Designing an antibody against a Litoreibacter acetyltransferase

The surface this antibody covers on a GNAT family acetyltransferase from Litoreibacter is a patchwork of helices, strands and loops, where acidic and basic side chains lie beside small nonpolar patches. All structures and effects on binding described here are a prediction model's plausible guesses, and none is measured.

Target sequence: MSDRPTRHVHVSLRPYRRGDGPATHRVFYDAVHRGAAAHYSPYEREAWAPVDTPPDGWDDKLLAQNCQVAEMERRIVGFMSLTETGHIDMAFVAPQVMGAGVADQLYGRLEADARASGLAELTTDASHLARRFFARHGWEVVAAQTIKANGRDIENFRMHKTL

Starting antibody Fv: VH: EVQLVESGGGLVQPGGSLRLSCAASGFKFSDYPMNWVRQAPGKGLEWVGQILRRSESYTTHYAESVKGRFTISRDDSKNSLYLQMNSLKTEDTAVYYCARFYVFSRYNGYWGQGTTVTVSS VL: DIVMTQTPLSLSVTPGQPASISCKSSQSLVHSYDRFLLNWVLQKPGQSPQRLIYEAKYRISGVPDRFSGSGSGTDFTLKISRVEAEDVGVYYCMQVINGYTFGQGTKLEIK

Backbone model:
């Protein structure tokens, strides 16, 4: 007897545009402080996402990348970005829709774009939470690592996928 | 302050050869695919070809009009892109640009000022 | 190579009036679902080419909203709702799904 229902919500995907900064940063902030709470202490999460407003250069960074935004009823609920060098730089989904297939849709679009660009491989620096997501999509851990965020050590994983 | 500067253009007879260079600065050249685009006098733009990065084994792609006659190469240690043009024809007469662009970003790409190649007897 | 055909090849437009440029490709430019890998590029006199539109309909950062793109499959259109003197130049459609191929160009002039 298979259990059913897929926990997928339907979103529309579109490219990031100037003006999306506050909404995408809110998704990032909430994903860090609420979504990653099982994996990172409050101290680590504050070091990773110290403020709830986008820093200078947030729009410009994402406009320079292939950044896809997931919308539900005209509200941004997720975003994921891929540099022209094949690095997934940001991958965040609002806690309210975690596990509902939003990240899978964003990733599928970015992987297809990477293949069309002729990229041979993808890389990312994945949190403890994101590690499972990327592993499910066939990525391998290259190294566990500690990085500095606002003077604090944060554990993450360098991951790789051959296309 | 991305800069791309082409050089090596000149007058060549049909059947001759010429090598163009593009000096890159203001970005990490080795991280980016690079392109050559040309524009014949009074005509439109024509993509010539591209070269990918080391991670893609420096794979090249060419427009059909130049395939087998032109070779794109790069030297990442010198931040330089090259176009070797052999068996030149009068229809290869054009201004040649090197360019770095990424089709999925919302920013414009970067283009050099061009170098002129004239193929005539 | 994918062939890109533009019409018209020349436009003369009174300032403030609309302009429309058609582009047809010899093959579908569909990438996935309803995304089409078609760019519009402008080369102003004496300048390097600049992108205006990507994926058929999205404006490049800094491009005025009087520029819009539409279309699907093999048929695409660039519209300028109110032409200004600074819009003069040659407009190209460009496919980016397999290599890159430009259309012949459409020269826009002010009447």

Antibody residues are marked HC for heavy chain or LC for light chain, and unmarked residues belong to the target. Numbering is sequential along each chain. Each variant is compared with the baseline, the best design so far, which at first is the starting antibody.

1. What happens with HC F104K, in CDR-H3? It is expected to reduce affinity sharply. The phenylalanine rests against N66 and D113, whereas with lysine the antibody cannot be placed reliably. Although lysine could in principle pair with D113, this site seems to prefer a broad, flat ring.

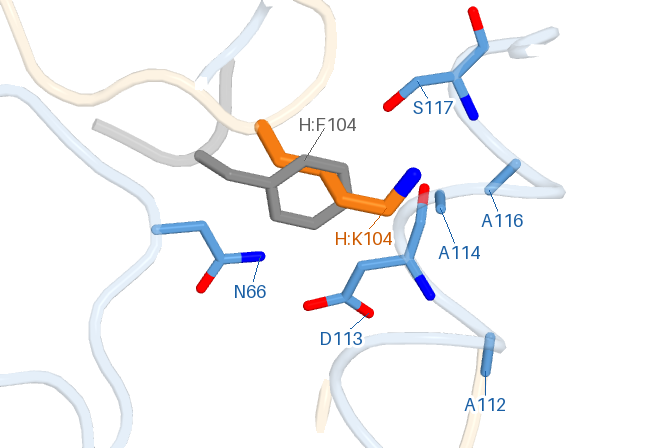
HC F104K overlaid on the baseline pose, with the old side chain gray, the new one orange, and target residues including N66 and D113 blue. The close-ups each come from a single predicted structure, whose polar contacts are dashed; the text goes by what most predictions agree on, which may be fewer bonds.

2. How about HC F104T, together with LC S61I in CDR-L2? Predicted affinity again falls steeply, and no dependable binding arrangement emerges. LC S61 only grazes R18 and L63 in the baseline, so losing the ring against N66 and D113 is the likelier cause, though the two replacements are not separated.

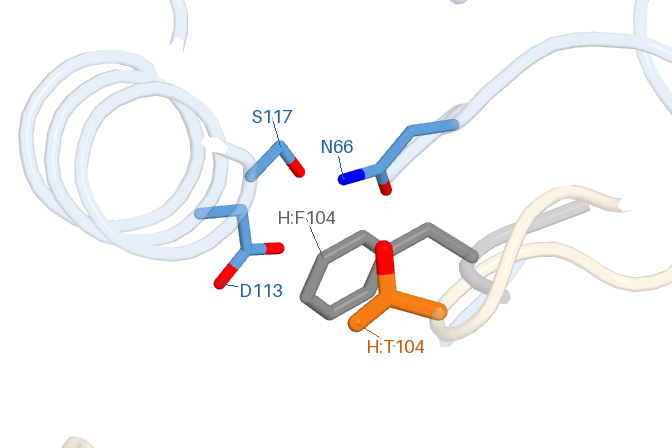
HC F104T overlaid on the baseline pose, beside N66, D113 and S117.

3. What follows from pairing HC R100Q and HC Y107M in CDR-H3? A large loss of affinity is expected. Glutamine gives up the arginine's salt bridge to E84 and finds no lasting partner. Methionine still lies against L63 and A64 but lacks the tyrosine's hydrogen bond to D60, and HC E56 loses its packing against A120. Releasing E84 may be costly, but either replacement could contribute.

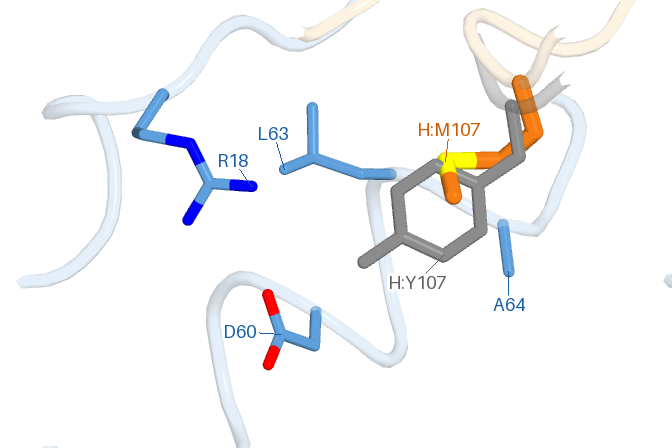
HC Y107M with R18, D60, L63 and A64.

4. Does HC R106L, in the same loop, make a difference? Affinity is expected to stay about the same, so the baseline stands. The arginine's hydrogen bond to the Y16 backbone and its contact with R17 disappear, while leucine preserves the packing and backbone hydrogen bond with L63. HC S105 now reaches Q65, and LC Y33 reaches G108 and R109, perhaps offsetting the losses.

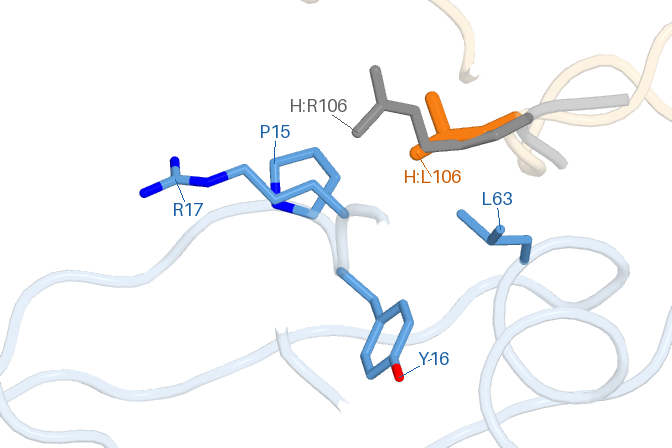
HC R106L with P15, Y16, R17 and L63.

5. What does reversing a charge in CDR-L1, with LC R35D, do? It is expected to reduce affinity greatly. The arginine forms a salt bridge with D113 while sitting near the like-charged R109. Aspartate pairs with R109 instead, as does LC E55, and HC S105 gains a hydrogen bond to the A64 backbone. These attractive-looking contacts do not explain the result, although the bridge to D113 may be worth more than all of them.

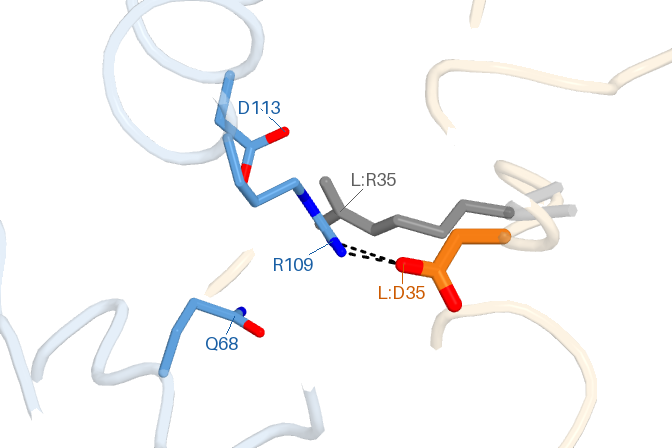
LC R35D with Q68, R109 and D113.

6. And if LC R35Y is combined with HC S105M in CDR-H3? Much weaker binding is predicted, with no trustworthy placement on the target. Tyrosine cannot reproduce the salt bridge to D113, and methionine adds bulk where a small serine meets A64. Either could unsettle the interface.

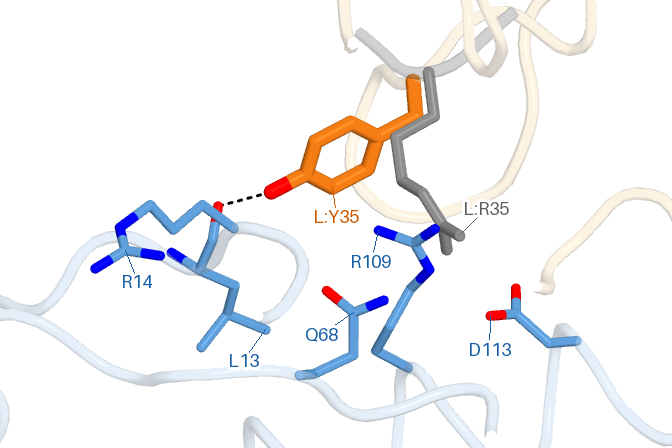
LC R35Y with target residues including Q68, R109 and D113.

7. How does CDR-H3 respond to HC R106P? Expected affinity drops a long way. Proline still touches L63, but the hydrogen bonds to the L63 and Y16 backbones are gone, and HC E56 slips off L119. A new bond from HC Y107 to the D60 backbone does not compensate. Since leucine is tolerated here, the difficulty probably lies in proline's constrained backbone, which also has no amide hydrogen to donate.

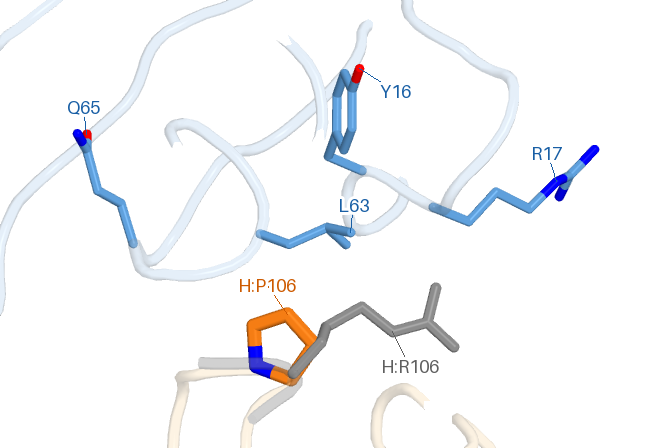
HC R106P with Y16, R17, L63 and Q65.

8. What comes of removing a hydroxyl in CDR-H1, with HC Y32F? This is expected to enhance affinity, and the variant becomes the baseline. Tyrosine lies against E84, while phenylalanine touches both E84 and T85. Without its hydroxyl, the ring may settle more closely onto this target loop and shed its surrounding water more easily.

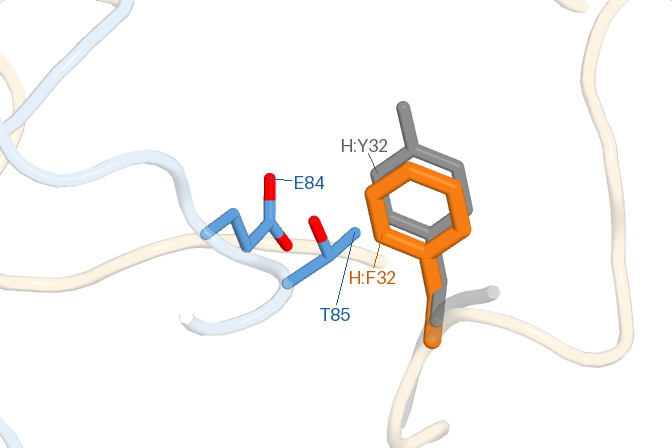
HC Y32F with E84 and T85.

9. What if HC D31Y, next door in CDR-H1, accompanies HC R106L? The pair is expected to reduce affinity severely, and the modelled complex becomes uncertain. In the baseline, HC D31 touches T85, and HC R106 contacts Y16, R17 and L63. Because HC R106L is neutral in the starting antibody, suspicion falls on the bulky tyrosine, although it is not tested alone.

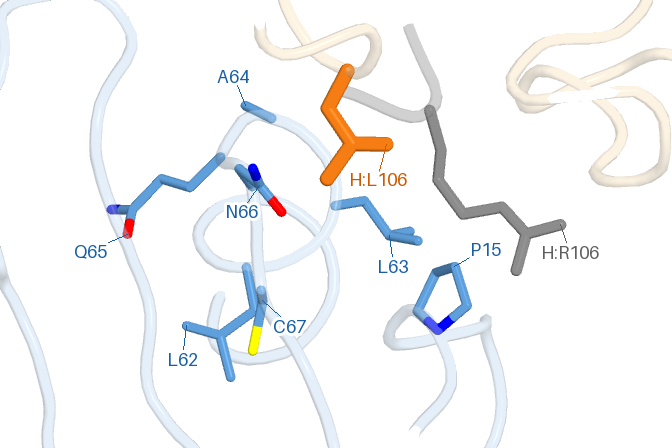
HC R106L overlaid on the baseline pose, near P15, L63, A64 and Q65.

10. What is the effect of HC Y102R in CDR-H3? Predicted affinity rises, and the replacement joins HC Y32F in the baseline. Tyrosine leans on N66, T83 and E84, whereas arginine concentrates on E84 and adds a salt bridge to it. Nearby, HC S105 gains hydrogen bonds to the L63 and A64 backbones, and HC Y107 gains one to R18. Both charge pairing and a reseated loop plausibly help.

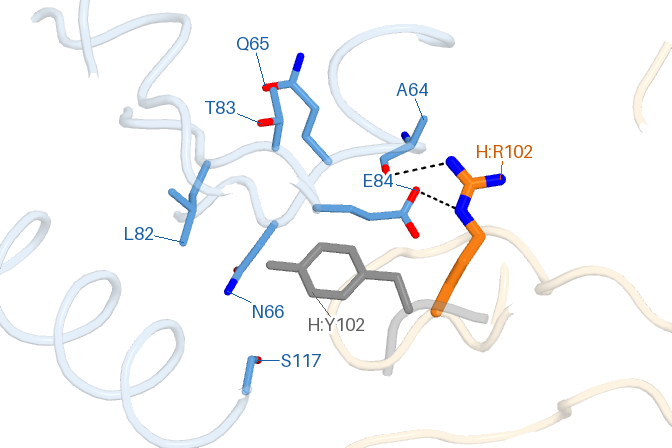
HC Y102R with target residues including A64, N66, T83 and E84.

11. Does shortening an acid in CDR-H2, with HC E56D, matter? It is expected to reduce affinity. Aspartate keeps the hydrogen bond to the A120 backbone but loses the glutamate's packing against L119 and A120. The charge is unchanged, so the extra methylene probably supplies useful reach and contact surface.

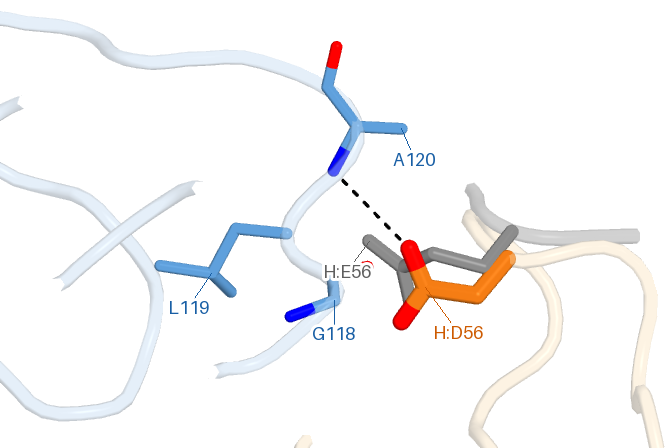
HC E56D with G118, L119 and A120.

12. How does HC Y107L fare in CDR-H3? Little change in affinity is expected, and the variant is set aside. Leucine maintains contact with L63 and A64 but cannot make the tyrosine's hydrogen bonds to R18 and D60. HC S105 also loses its bonds to the L63 and A64 backbones, and LC Y33 leaves G108. Those interactions apparently bring little net benefit, perhaps because water competes for the polar groups.

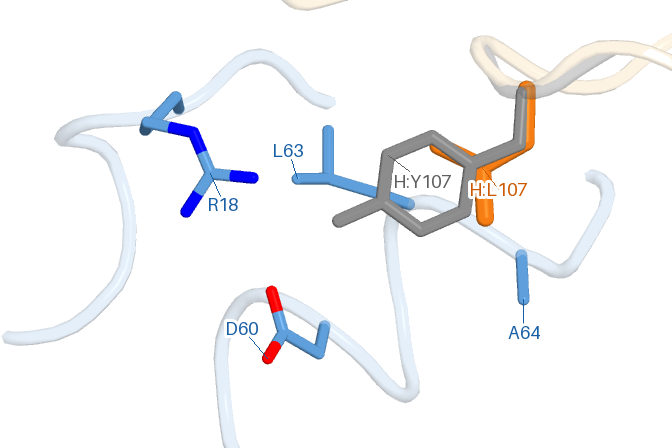
HC Y107L with R18, D60, L63 and A64.

13. What about changing both neighbors, with HC R106A and HC Y107E? Predicted affinity holds roughly level, leaving the baseline in place. Alanine gives up Y16 and R17 and only brushes L63, while glutamate retains just the contact with A64. HC F104 gains a contact with A116, but the contacts do not readily explain why so much loss is tolerated.

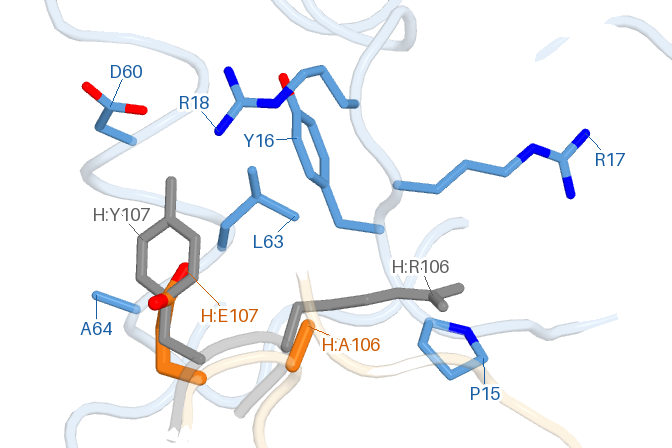
HC R106A and HC Y107E near Y16, R17, R18, D60, L63 and A64.

14. And HC R106A with HC Y107L? Together they are expected to enhance affinity, and both enter the baseline. Alanine keeps the backbone hydrogen bond with L63, and leucine covers L63 and A64, though the bonds to Y16, R18 and D60 go. HC S105 trades its hydrogen bonds to the target backbone for contact with Q65, and LC S61 settles against L63. Neither leucine alone nor alanine beside glutamate gives this gain, which suggests that a small residue lets its nonpolar neighbor fit better.

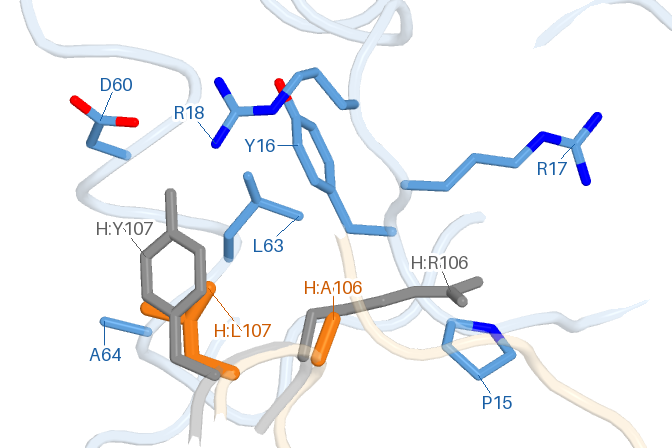
HC R106A and HC Y107L near Y16, R17, R18, D60, L63 and A64.

15. Where does HC R100H, in CDR-H3, lead? Affinity is expected to be essentially unchanged, so arginine stays. Histidine exchanges the salt bridge with E84 for a hydrogen bond, and HC R102 loses a bond to the A64 backbone. With HC R102 also available to pair with E84, a polar contact here may be enough.

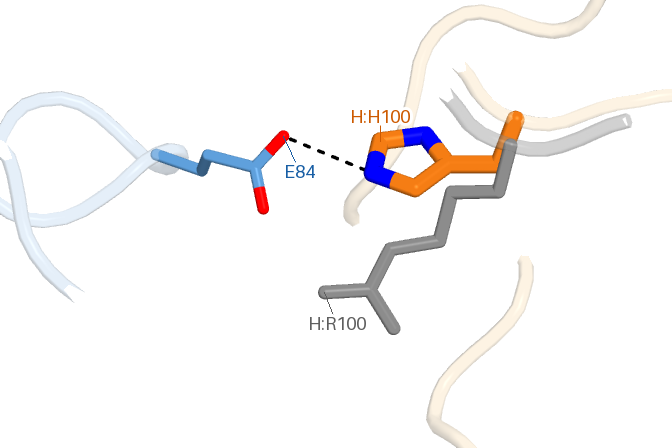
HC R100H with E84.

16. What results from HC S105N in CDR-H3 plus LC H31M in CDR-L1? The prediction is a steep reduction in affinity, without a reliable bound structure. In the baseline, the serine fits against A64 and Q65, while the histidine touches A112 and hydrogen-bonds to D113. Asparagine may crowd the loop, and methionine cannot donate that bond, but their shares of the loss are unknown.

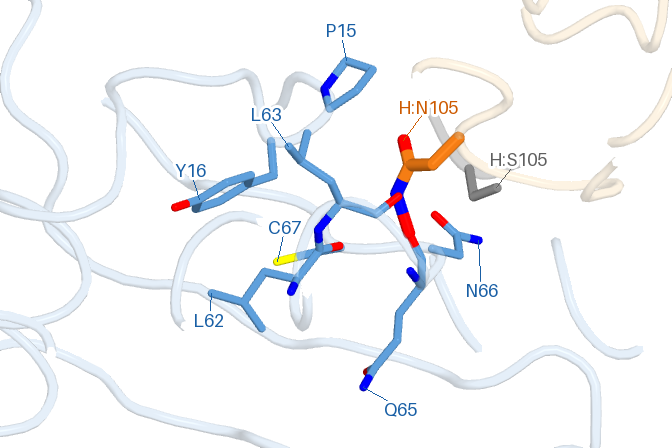
HC S105N with target residues including L63, Q65 and N66.

17. What happens when HC D31G removes a side chain from CDR-H1? No appreciable shift in affinity is expected, and the baseline is kept. Aspartate rests on T85, whereas glycine scarcely reaches E84 or T85, and HC R102 loses its bond to the A64 backbone. The aspartate's contact therefore seems to contribute little.

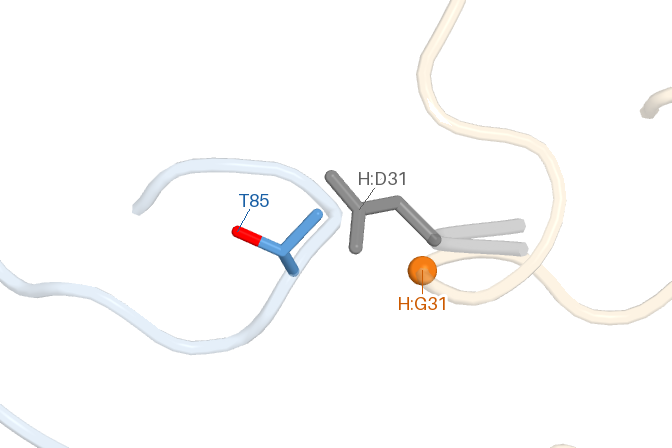
HC D31G with T85.

The best design overall is variant 14, which carries HC Y32F, HC Y102R, HC R106A and HC Y107L. Its interface is predicted with confidence, and its affinity is expected to be far higher than that of the starting antibody.

Final sequence: VH: EVQLVESGGGLVQPGGSLRLSCAASGFKFSDFPMNWVRQAPGKGLEWVGQILRRSESYTTHYAESVKGRFTISRDDSKNSLYLQMNSLKTEDTAVYYCARFRVFSALNGYWGQGTTVTVSS VL: DIVMTQTPLSLSVTPGQPASISCKSSQSLVHSYDRFLLNWVLQKPGQSPQRLIYEAKYRISGVPDRFSGSGSGTDFTLKISRVEAEDVGVYYCMQVINGYTFGQGTKLEIK

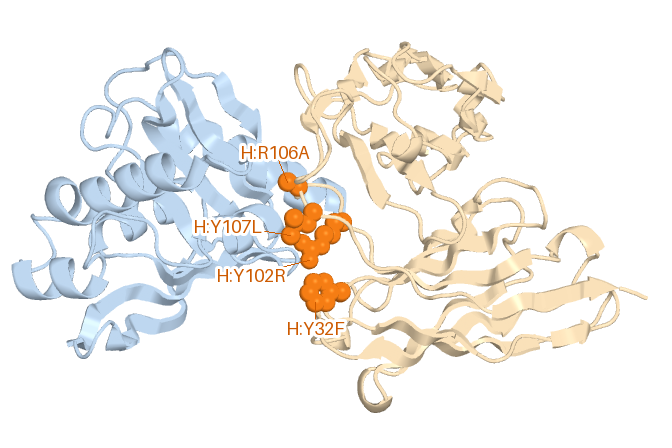
The final complex, with the target pale blue, the antibody pale orange, and side chains that differ from the start as orange spheres.

What, then, does this target want from a binder? Around E84 and T85, the predictions favor phenylalanine at HC 32, arginine at HC 102, and a residue at HC 100 that can engage E84, such as arginine or histidine. At L63 and A64, they favor a small alanine at HC 106 paired with a nonpolar leucine at HC 107. Around D113, they support keeping the ring of HC F104, the positive charge of LC R35 and, less certainly, the hydrogen bond from LC H31. At L119 and A120, the longer glutamate is preferred to aspartate at HC 56.

The predictions argue against lysine at HC 104, proline at HC 106 and aspartate at LC 35. Larger side chains at HC 31 and HC 105 also look risky, although that evidence comes only from paired replacements. Across this surface, a close fit and partners for E84 and D113 appear to count for more than additional hydrogen bonds.